The target is a DUF371 domain-containing protein, or possibly one domain of it, from a Candidatus Woesearchaeota archaeon.

Target sequence: MRFSFNCYGHENVLSRHRNTIEFTKDKELSKDGDCIIGVNADFDSRKLIAFVDNVERIKIVMKVEDLTEEFFAQINKDFNDSHEIVFRITEFKSFRTLGIKATKAAKDIDKELVEKMKNPDAKMNVIFEAVE

Starting antibody Fv: VH: QVQLQQSDAELVKPGASVKISCKASGYISTPYYMHWVKQKPEQGLEWIGYIDMDKGSTKYNEKFKGKATLTADKSSSTAYMQLNSLTSEDSAVYFCKMTWLNYWGQGTTLTVSS VL: DIVMTQSQKFMSTSLGNRVSVTCKASQNVVRFIAWFQQKPGQSPKTLIYSVSSRASGVPDRFTGSGSGTDFTLTINNVQSEDLAEYFCQQDLGNLLTFGGGTKLEIK

Structure prediction before any mutation:
């Protein structure tokens, strides 16, 4: 059981945040947004919310060209946002938090992948896979 | 405990503008949206829009685009709704509502004199 | 837009009885439904959120149930202070719509 979407790079992608990873539908990104790894995300929020309704844990796969990064998170069943997807290594939750107890934060993402995401034309395929 | 305190009732003339405030007090540990809701007698509740109290971004019900403008002062935890070009159809009670914790303000009655 | 329908606009009951207020969504709202109580001249008060979670300070005689598109607020052992109007609300994706309301009378 899988859910997927695309997002894009931005010159201000830093991916340095110690606790979170974020995907956003916003087109703009300042350097203060150091948890964001992709912008212009094209996920359908209602389909995403329906996908996670019966899911406890997911594997997150991020693909850019020939590079792949992976991590795991527990689903926050109270996730309910139309613009942002946030993963946190802690148990802290907000309405934007899709996953908690994530196995990686933004600072842990493969630096070669992060470098490619500084190009606004870079396209990242993001895949959520349900894990038993 | 969170409380939402709205500004006092307003009596205004047609064509004027009004700005209604909603101040959140108490401990709020998460980002949240502040929603605005209109209630006319016997017409139920209508969603106007929200403002992200952290980022300042807004979303409006299409019916209220051009009528309502939502702003926020993050440092004082206060949301504002400005209503423009007032008519008698704007006479209503207006509520602020916090999304995550489901708290409601006490309401602000707007009367547009005809 | 997701339309929320409360087909019963008025309900009448006696003290101690059990009543059920229904709400139907035009689309699957997953679990993103809440119930509010509003007494005349007052702001709405949250009773139930996430289908069945009771808000702080709400008596356990208020219960919520349902899934997908069909939801119910049940009031057990109705008390005189339960005279009010009851609204459902969906907030899937933080876009809000409300049911038309059900006025509860105590005869």
């Amino acid at each position: 059981m899988r859910f997927s979407f695309n997002c894009y790079g931005h010159e201000n992608v830093l991916s340095r945040h110690r606790n979170t990873i974020e995907f956003t539908k916003d087109k703009e990104l300042s350097k203060d947004g150091d948890c964001i790894i992709g912008v212009n995300a094209d996920f359908d929020s209602r389909k995403l919310i329906a996908f996670v309704d019966n899911v406890e844990r997911i594997k997150i796969v991020m693909k850019v060209e020939d590079l792949t990064e992976e991590f795991f998170a527990q689903i926050n069943k109270d996730f309910n946002d139309s613009h942002e997807i946030v993963f946190r290594i802690t148990e802290f939750k907000s309405f934007r938090t899709l996953g908690i107890k994530a196995t990686k934060a933004a600072k842990d993402i493969d630096k070669e992948l992060v470098e490619k995401m500084k190009n606004p034309d870079a396209k990242m395929n993001v895949i959520f896979e349900a894990v038993e | 405990q969170v409380q939402l305190q709205q500004s006092d009732a307003e009596l205004v003339k047609p064509g004027a503008s009004v700005k209604i405030s909603c101040k959140a007090s108490g401990y709020i540990s998460t980002p949240y949206y502040m929603h605005w809701v209109k209630q006319k007698p016997e017409q139920g509740l209508e969603w106007i829009g929200y403002i992200d109290m952290d980022k300042g971004s807004t979303k409006y019900n299409e019916k209220f685009k051009g009528k309502a403008t939502l702003t926020a002062d993050k440092s004082s935890s206060t949301a504002y709704m400005q209503l423009n070009s007032l008519t008698s159809e704007d006479s209503a009670v207006y509520f602020c509502k916090m999304t995550w914790l489901n708290y409601w303000g006490q309401g602000t009655t707007l009367t547009v004199s005809s | 837009d997701i339309v929320m329908t409360q087909s019963q606009k008025f309900m009448s009951t006696s003290l101690g009885n059990r009543v059920s207020v229904t709400c139907k969504a035009s689309q699957n709202v997953v679990r993103f439904i809440a119930w509010f109580q509003q007494k005349p001249g007052q702001s709405p008060k949250t009773l139930i959120y996430s289908v069945s979670s009771r808000a702080s300070g709400v008596p356990d005689r208020f219960t919520g149930s349902g899934s997908g598109t069909d939801f119910t607020l049940t009031i057990n052992n109705v008390q005189s202070e339960d005279l009010a109007e009851y609204f459902c609300q969906q907030d899937l994706g933080n876009l809000l719509t409300f049911g038309g309301g059900t006025k509860l009378e105590i005869k």

The site spans a helical face around R46, I49 and D53, a loop from K77 to H83, and another from F92 to R96. Binder residues are marked HC (heavy chain) or LC (light chain), unmarked residues are the target's, and numbering is sequential along each chain. Every structure and outcome here is a computed prediction, with no measurement behind it.

The starting design, our first lead, sets its LC against the helix and N80, and its HC against D81 and the F92 to R96 loop.

Problem: Is the HC Y33G + LC N94D variant a weaker or stronger partner for the target?

Solution: Much weaker, the prediction says, and it yields no reliable pose. In the current lead, HC Y33 hydrogen-bonds to D81 and rests against F95, while LC N94 hydrogen-bonds to the N80 backbone. Glycine removes the ring, and aspartate brings negative charge near D81. Either could be responsible.

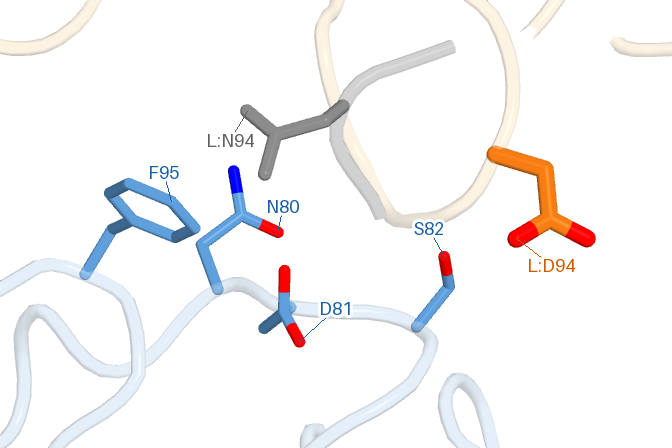
LC N94D, overlaid on the earlier pose near N80 and D81, with the old side chain gray, the new one orange and target residues blue. These views use one predicted model apiece and draw its polar contacts as dashes; the discussion ignores those that don't recur across predictions.

Problem: Verdict on HC W100Y + LC N94G?

Solution: Neutral, as modelled, so the current lead stays. HC W100 lies against D78, S94 and F95, whereas tyrosine finds no lasting contact. LC G94 only grazes N80, losing the hydrogen bond. The contacts don't explain why these losses cost so little.

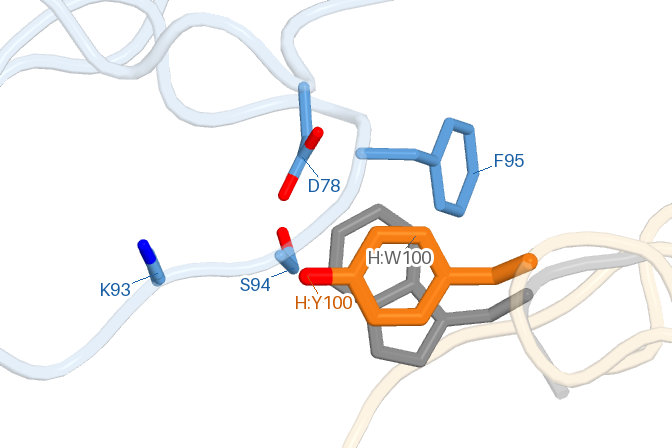
HC W100Y beside D78, S94 and F95.

Problem: Does HC S29I + LC F32I bind more tightly or more loosely than the current lead?

Solution: Neither; it is predicted to bind about as well, and is not kept. HC I29 nestles against F92, which serine only brushed, and LC I32 retains the ring's contacts with I49 and N80. Elsewhere, new hydrogen bonds to S82 may offset the loss of HC K55's salt bridge to E22.

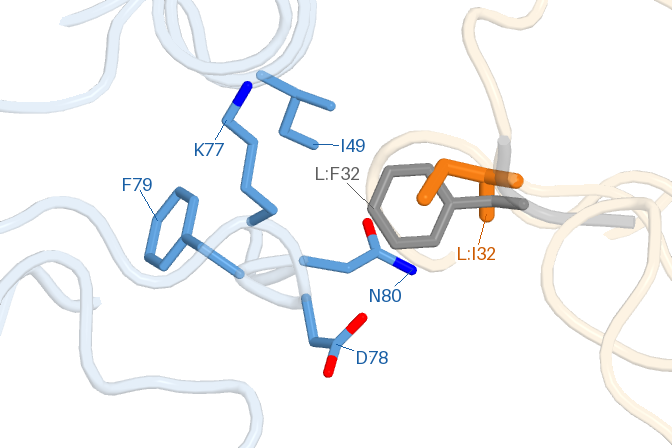
LC F32I near I49 and N80.

Problem: Does LC D91H + L92F make a weaker or stronger partner?

Solution: A far weaker one, by prediction, with no dependable pose. LC D91 normally hydrogen-bonds to N80 through its backbone, and LC L92 sits against R46 and I49. Two rings side by side may crowd this part of CDR-L3, though losing the acid could also matter.

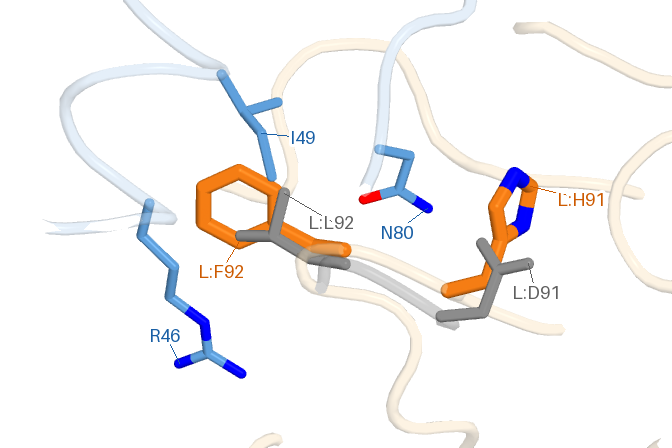
LC D91H + L92F with R46, I49 and N80.

Problem: And the verdict on LC D91H + L92W?

Solution: Strongly detrimental in the model, again without a trustworthy pose. Tryptophan is bulkier still than the leucine that fits against R46 and I49. But this step and the previous one share LC H91, so we cannot separate the histidine's effect from that of its aromatic neighbor.

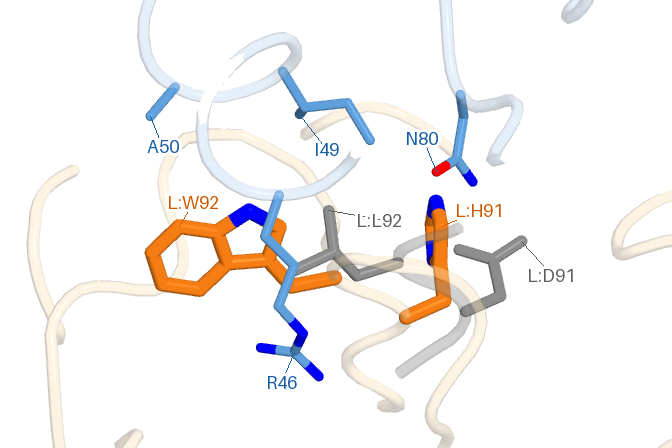
LC D91H + L92W with R46, I49, A50 and N80.

Problem: Would HC S29R + LC N94F hold the target more tightly or more loosely?

Solution: Far more loosely, the computation suggests, and no convincing pose emerges. HC S29 only skims F92, and arginine adds length and charge there. At LC 94, phenylalanine cannot make asparagine's side-chain hydrogen bond to the N80 backbone. Since the glycine variant managed without that bond, added bulk at either position seems a likelier cause.

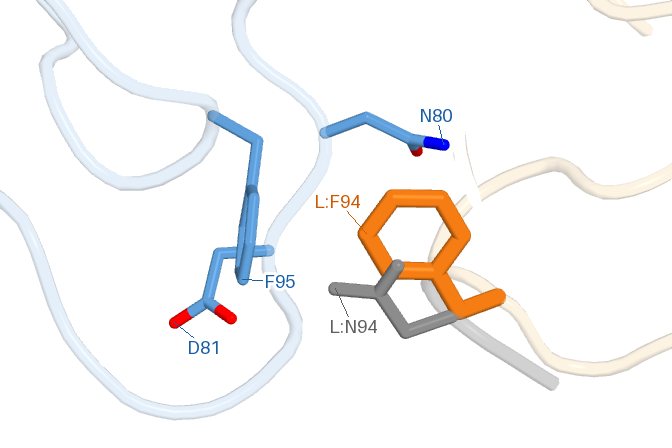
LC N94F near N80, D81 and F95.

Problem: Is HC T99N + LC V30Y a weaker or stronger partner?

Solution: Much stronger, as predicted, and it becomes the current lead. HC N99 meets F95, where threonine had no lasting contact. LC Y30 keeps valine's contacts with I49 and D53 and adds A50, plausibly because a broad ring covers more of the helix. HC T30 also gains S94, and HC P31 gains R96. The two changes share the credit.

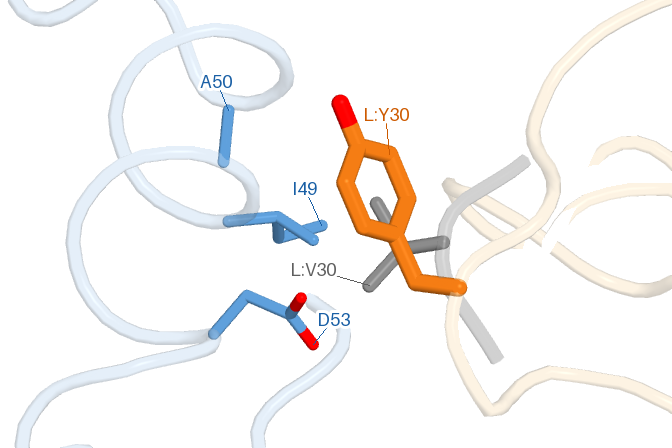
LC V30Y beside I49, A50 and D53.

Problem: Verdict on HC N99G + LC S50T?

Solution: Detrimental, by prediction, so both are dropped. Glycine gives up HC N99's contact with F95. LC S50 hydrogen-bonds to D78 in the current lead, but threonine hardly reaches it, perhaps because its extra methyl turns the hydroxyl away. LC F32 also loses F79.

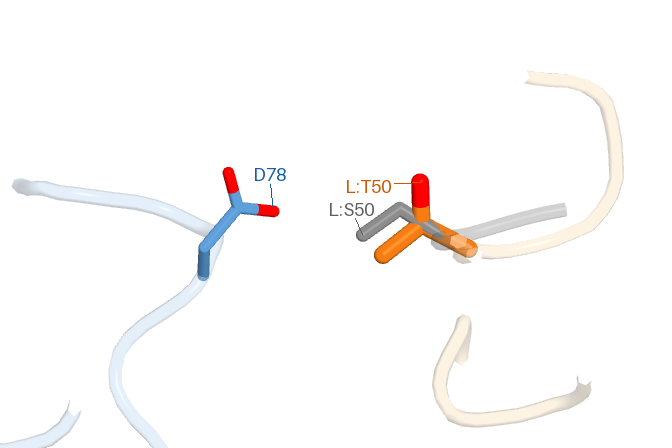
LC S50T next to D78.

Problem: Does LC F32I + L92R tighten or loosen binding?

Solution: It loosens predicted binding greatly. LC F32 now spans I49, D78, F79 and N80, and isoleucine reaches only I49 and N80. LC R92 trades leucine's contact with I49 for packing and a hydrogen bond to the backbone at R46. Across the interface, HC P31 and HC W100 lose contacts. LC F32I was tolerated in an earlier pair, which casts suspicion on the arginine, but the lead has changed since.

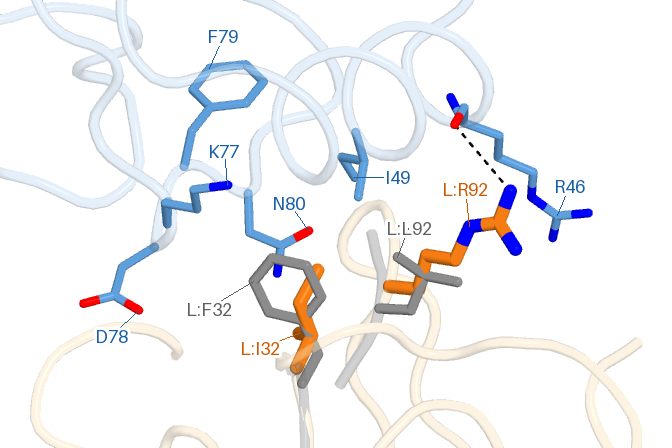
LC F32I + L92R among R46, I49, D78, F79 and N80.

Problem: Weaker or stronger with HC S29T + LC Y30R?

Solution: Weaker, according to the model. HC T29 just grazes F92, as serine does. LC R30 forms a salt bridge with D53 and still touches A50, but lets go of I49, while HC T30 loses S94 and HC P31 loses R96. Covering the helix's nonpolar patch may be worth more than pairing with its exposed charge.

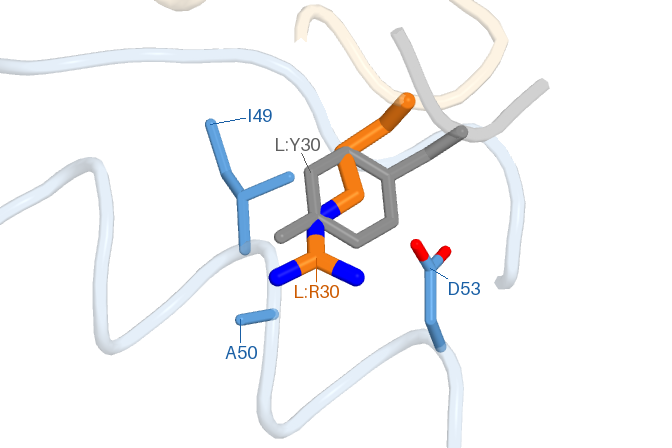
LC Y30R beside I49, A50 and D53.

Problem: What is the verdict on LC Y30F + R31L?

Solution: Severely detrimental, as computed, with no credible pose. Phenylalanine keeps the ring that covers I49, A50 and D53 but lacks the hydroxyl. Leucine cannot replace LC R31's hydrogen bond to the K77 backbone, although it removes a positive charge from beside that lysine. The polar groups seem to matter, but we can't tell which.

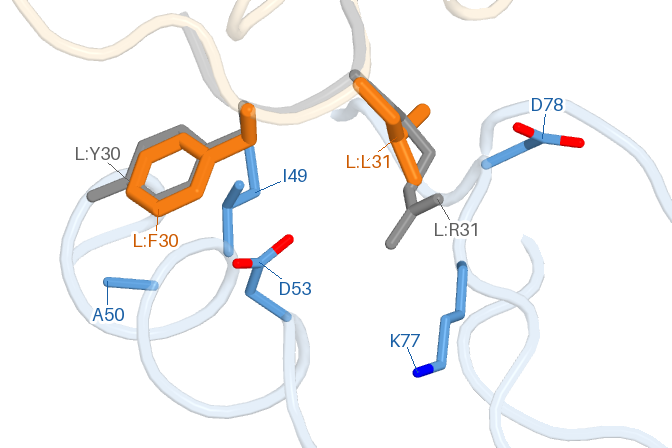
LC Y30F + R31L, overlaid on the earlier pose near I49, D53 and K77.

Problem: Does LC D91E + G93R bind more tightly or more loosely than the current lead?

Solution: More tightly, the model predicts, and both changes carry forward. Each position keeps its backbone hydrogen bond to N80, and LC 91 stays acidic. Where glycine had no side chain, LC R93 hydrogen-bonds to S45 and lies along R46 and I49. Filling that space may outweigh the repulsion from R46.

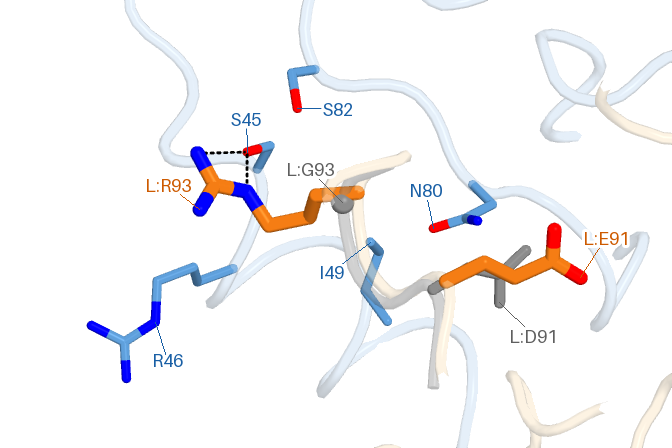
LC D91E + G93R with S45, R46, I49 and N80.

Problem: Is HC S29H + Y33K a weaker or stronger partner?

Solution: Far weaker, by prediction. HC S29 sits against F92 in the current lead, and histidine makes only glancing contact. HC K33 turns tyrosine's hydrogen bond with D81 into a salt bridge but abandons F95. HC N99 also loses F95, and HC P31 and HC W100 each shed a contact. The tyrosine ring may help seat this whole side of the interface.

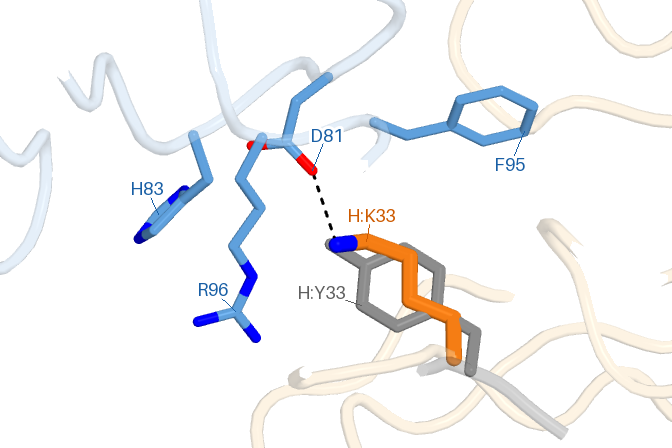
HC Y33K near D81 and F95.

Problem: Verdict on LC R93L + N94Q?

Solution: Beneficial, as modelled, so this is the new lead. LC L93 gives up the hydrogen bond to S45 but fits against S45, R46, I49 and S82, keeping its backbone bond to N80. It probably fills the space without arginine's charge penalty beside R46. LC Q94 preserves the hydrogen bond to the N80 backbone, and its own contribution is not isolated.

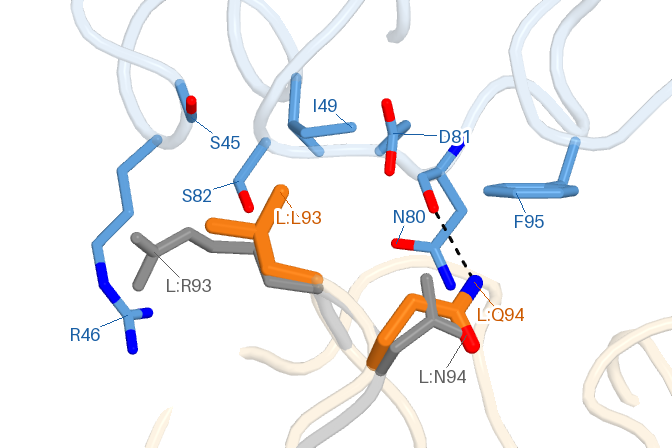
LC R93L + N94Q among S45, R46, I49, N80 and S82.

That last variant is the best overall. It carries HC T99N and LC V30Y + D91E + G93L + N94Q, has a confidently modelled interface, and is predicted to bind far better than the start.

Final sequence: VH: QVQLQQSDAELVKPGASVKISCKASGYISTPYYMHWVKQKPEQGLEWIGYIDMDKGSTKYNEKFKGKATLTADKSSSTAYMQLNSLTSEDSAVYFCKMNWLNYWGQGTTLTVSS VL: DIVMTQSQKFMSTSLGNRVSVTCKASQNVYRFIAWFQQKPGQSPKTLIYSVSSRASGVPDRFTGSGSGTDFTLTINNVQSEDLAEYFCQQELLQLLTFGGGTKLEIK

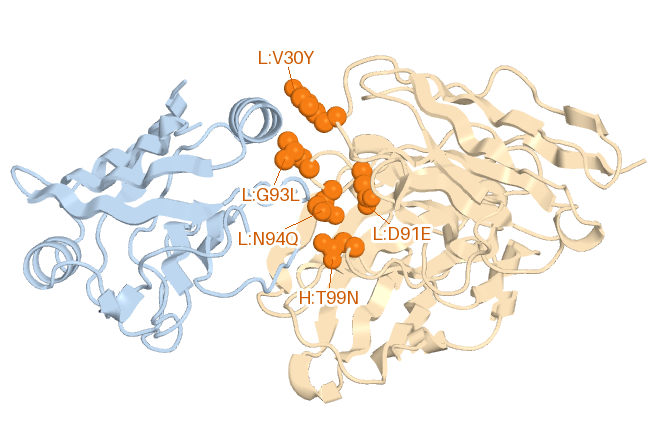
The final complex, with the target pale blue, the binder pale orange and side chains that differ from the start as orange spheres.

So what does this target want? Every change came paired, so single-position lessons remain inferences. On the helix, the predictions favor covering I49 with tyrosine at LC 30, phenylalanine at LC 32 and leucines at LC 92 and 93. Along the K77 to H83 loop they favor polar partners: arginine at LC 31 and serine at LC 50 for D78, and hydrogen bonds to N80 from the backbones of LC 91 and 93 and an amide at LC 94. An acid suits LC 91.

On the HC side, they favor surrounding F95 with tyrosine at 33, which also bonds to D81, asparagine at 99 and tryptophan at 100, though that last position seems more forgiving. Salt bridges from HC D52 to R96 and from HC K55 to D26 and E84 complete the interface.

The predictions argue against histidine at LC 91 next to an aromatic at LC 92, aspartate or phenylalanine at LC 94, and stripping the polar groups from LC 30 and 31 together. They also discourage giving up nonpolar contact with I49 or F95 just to gain a salt bridge.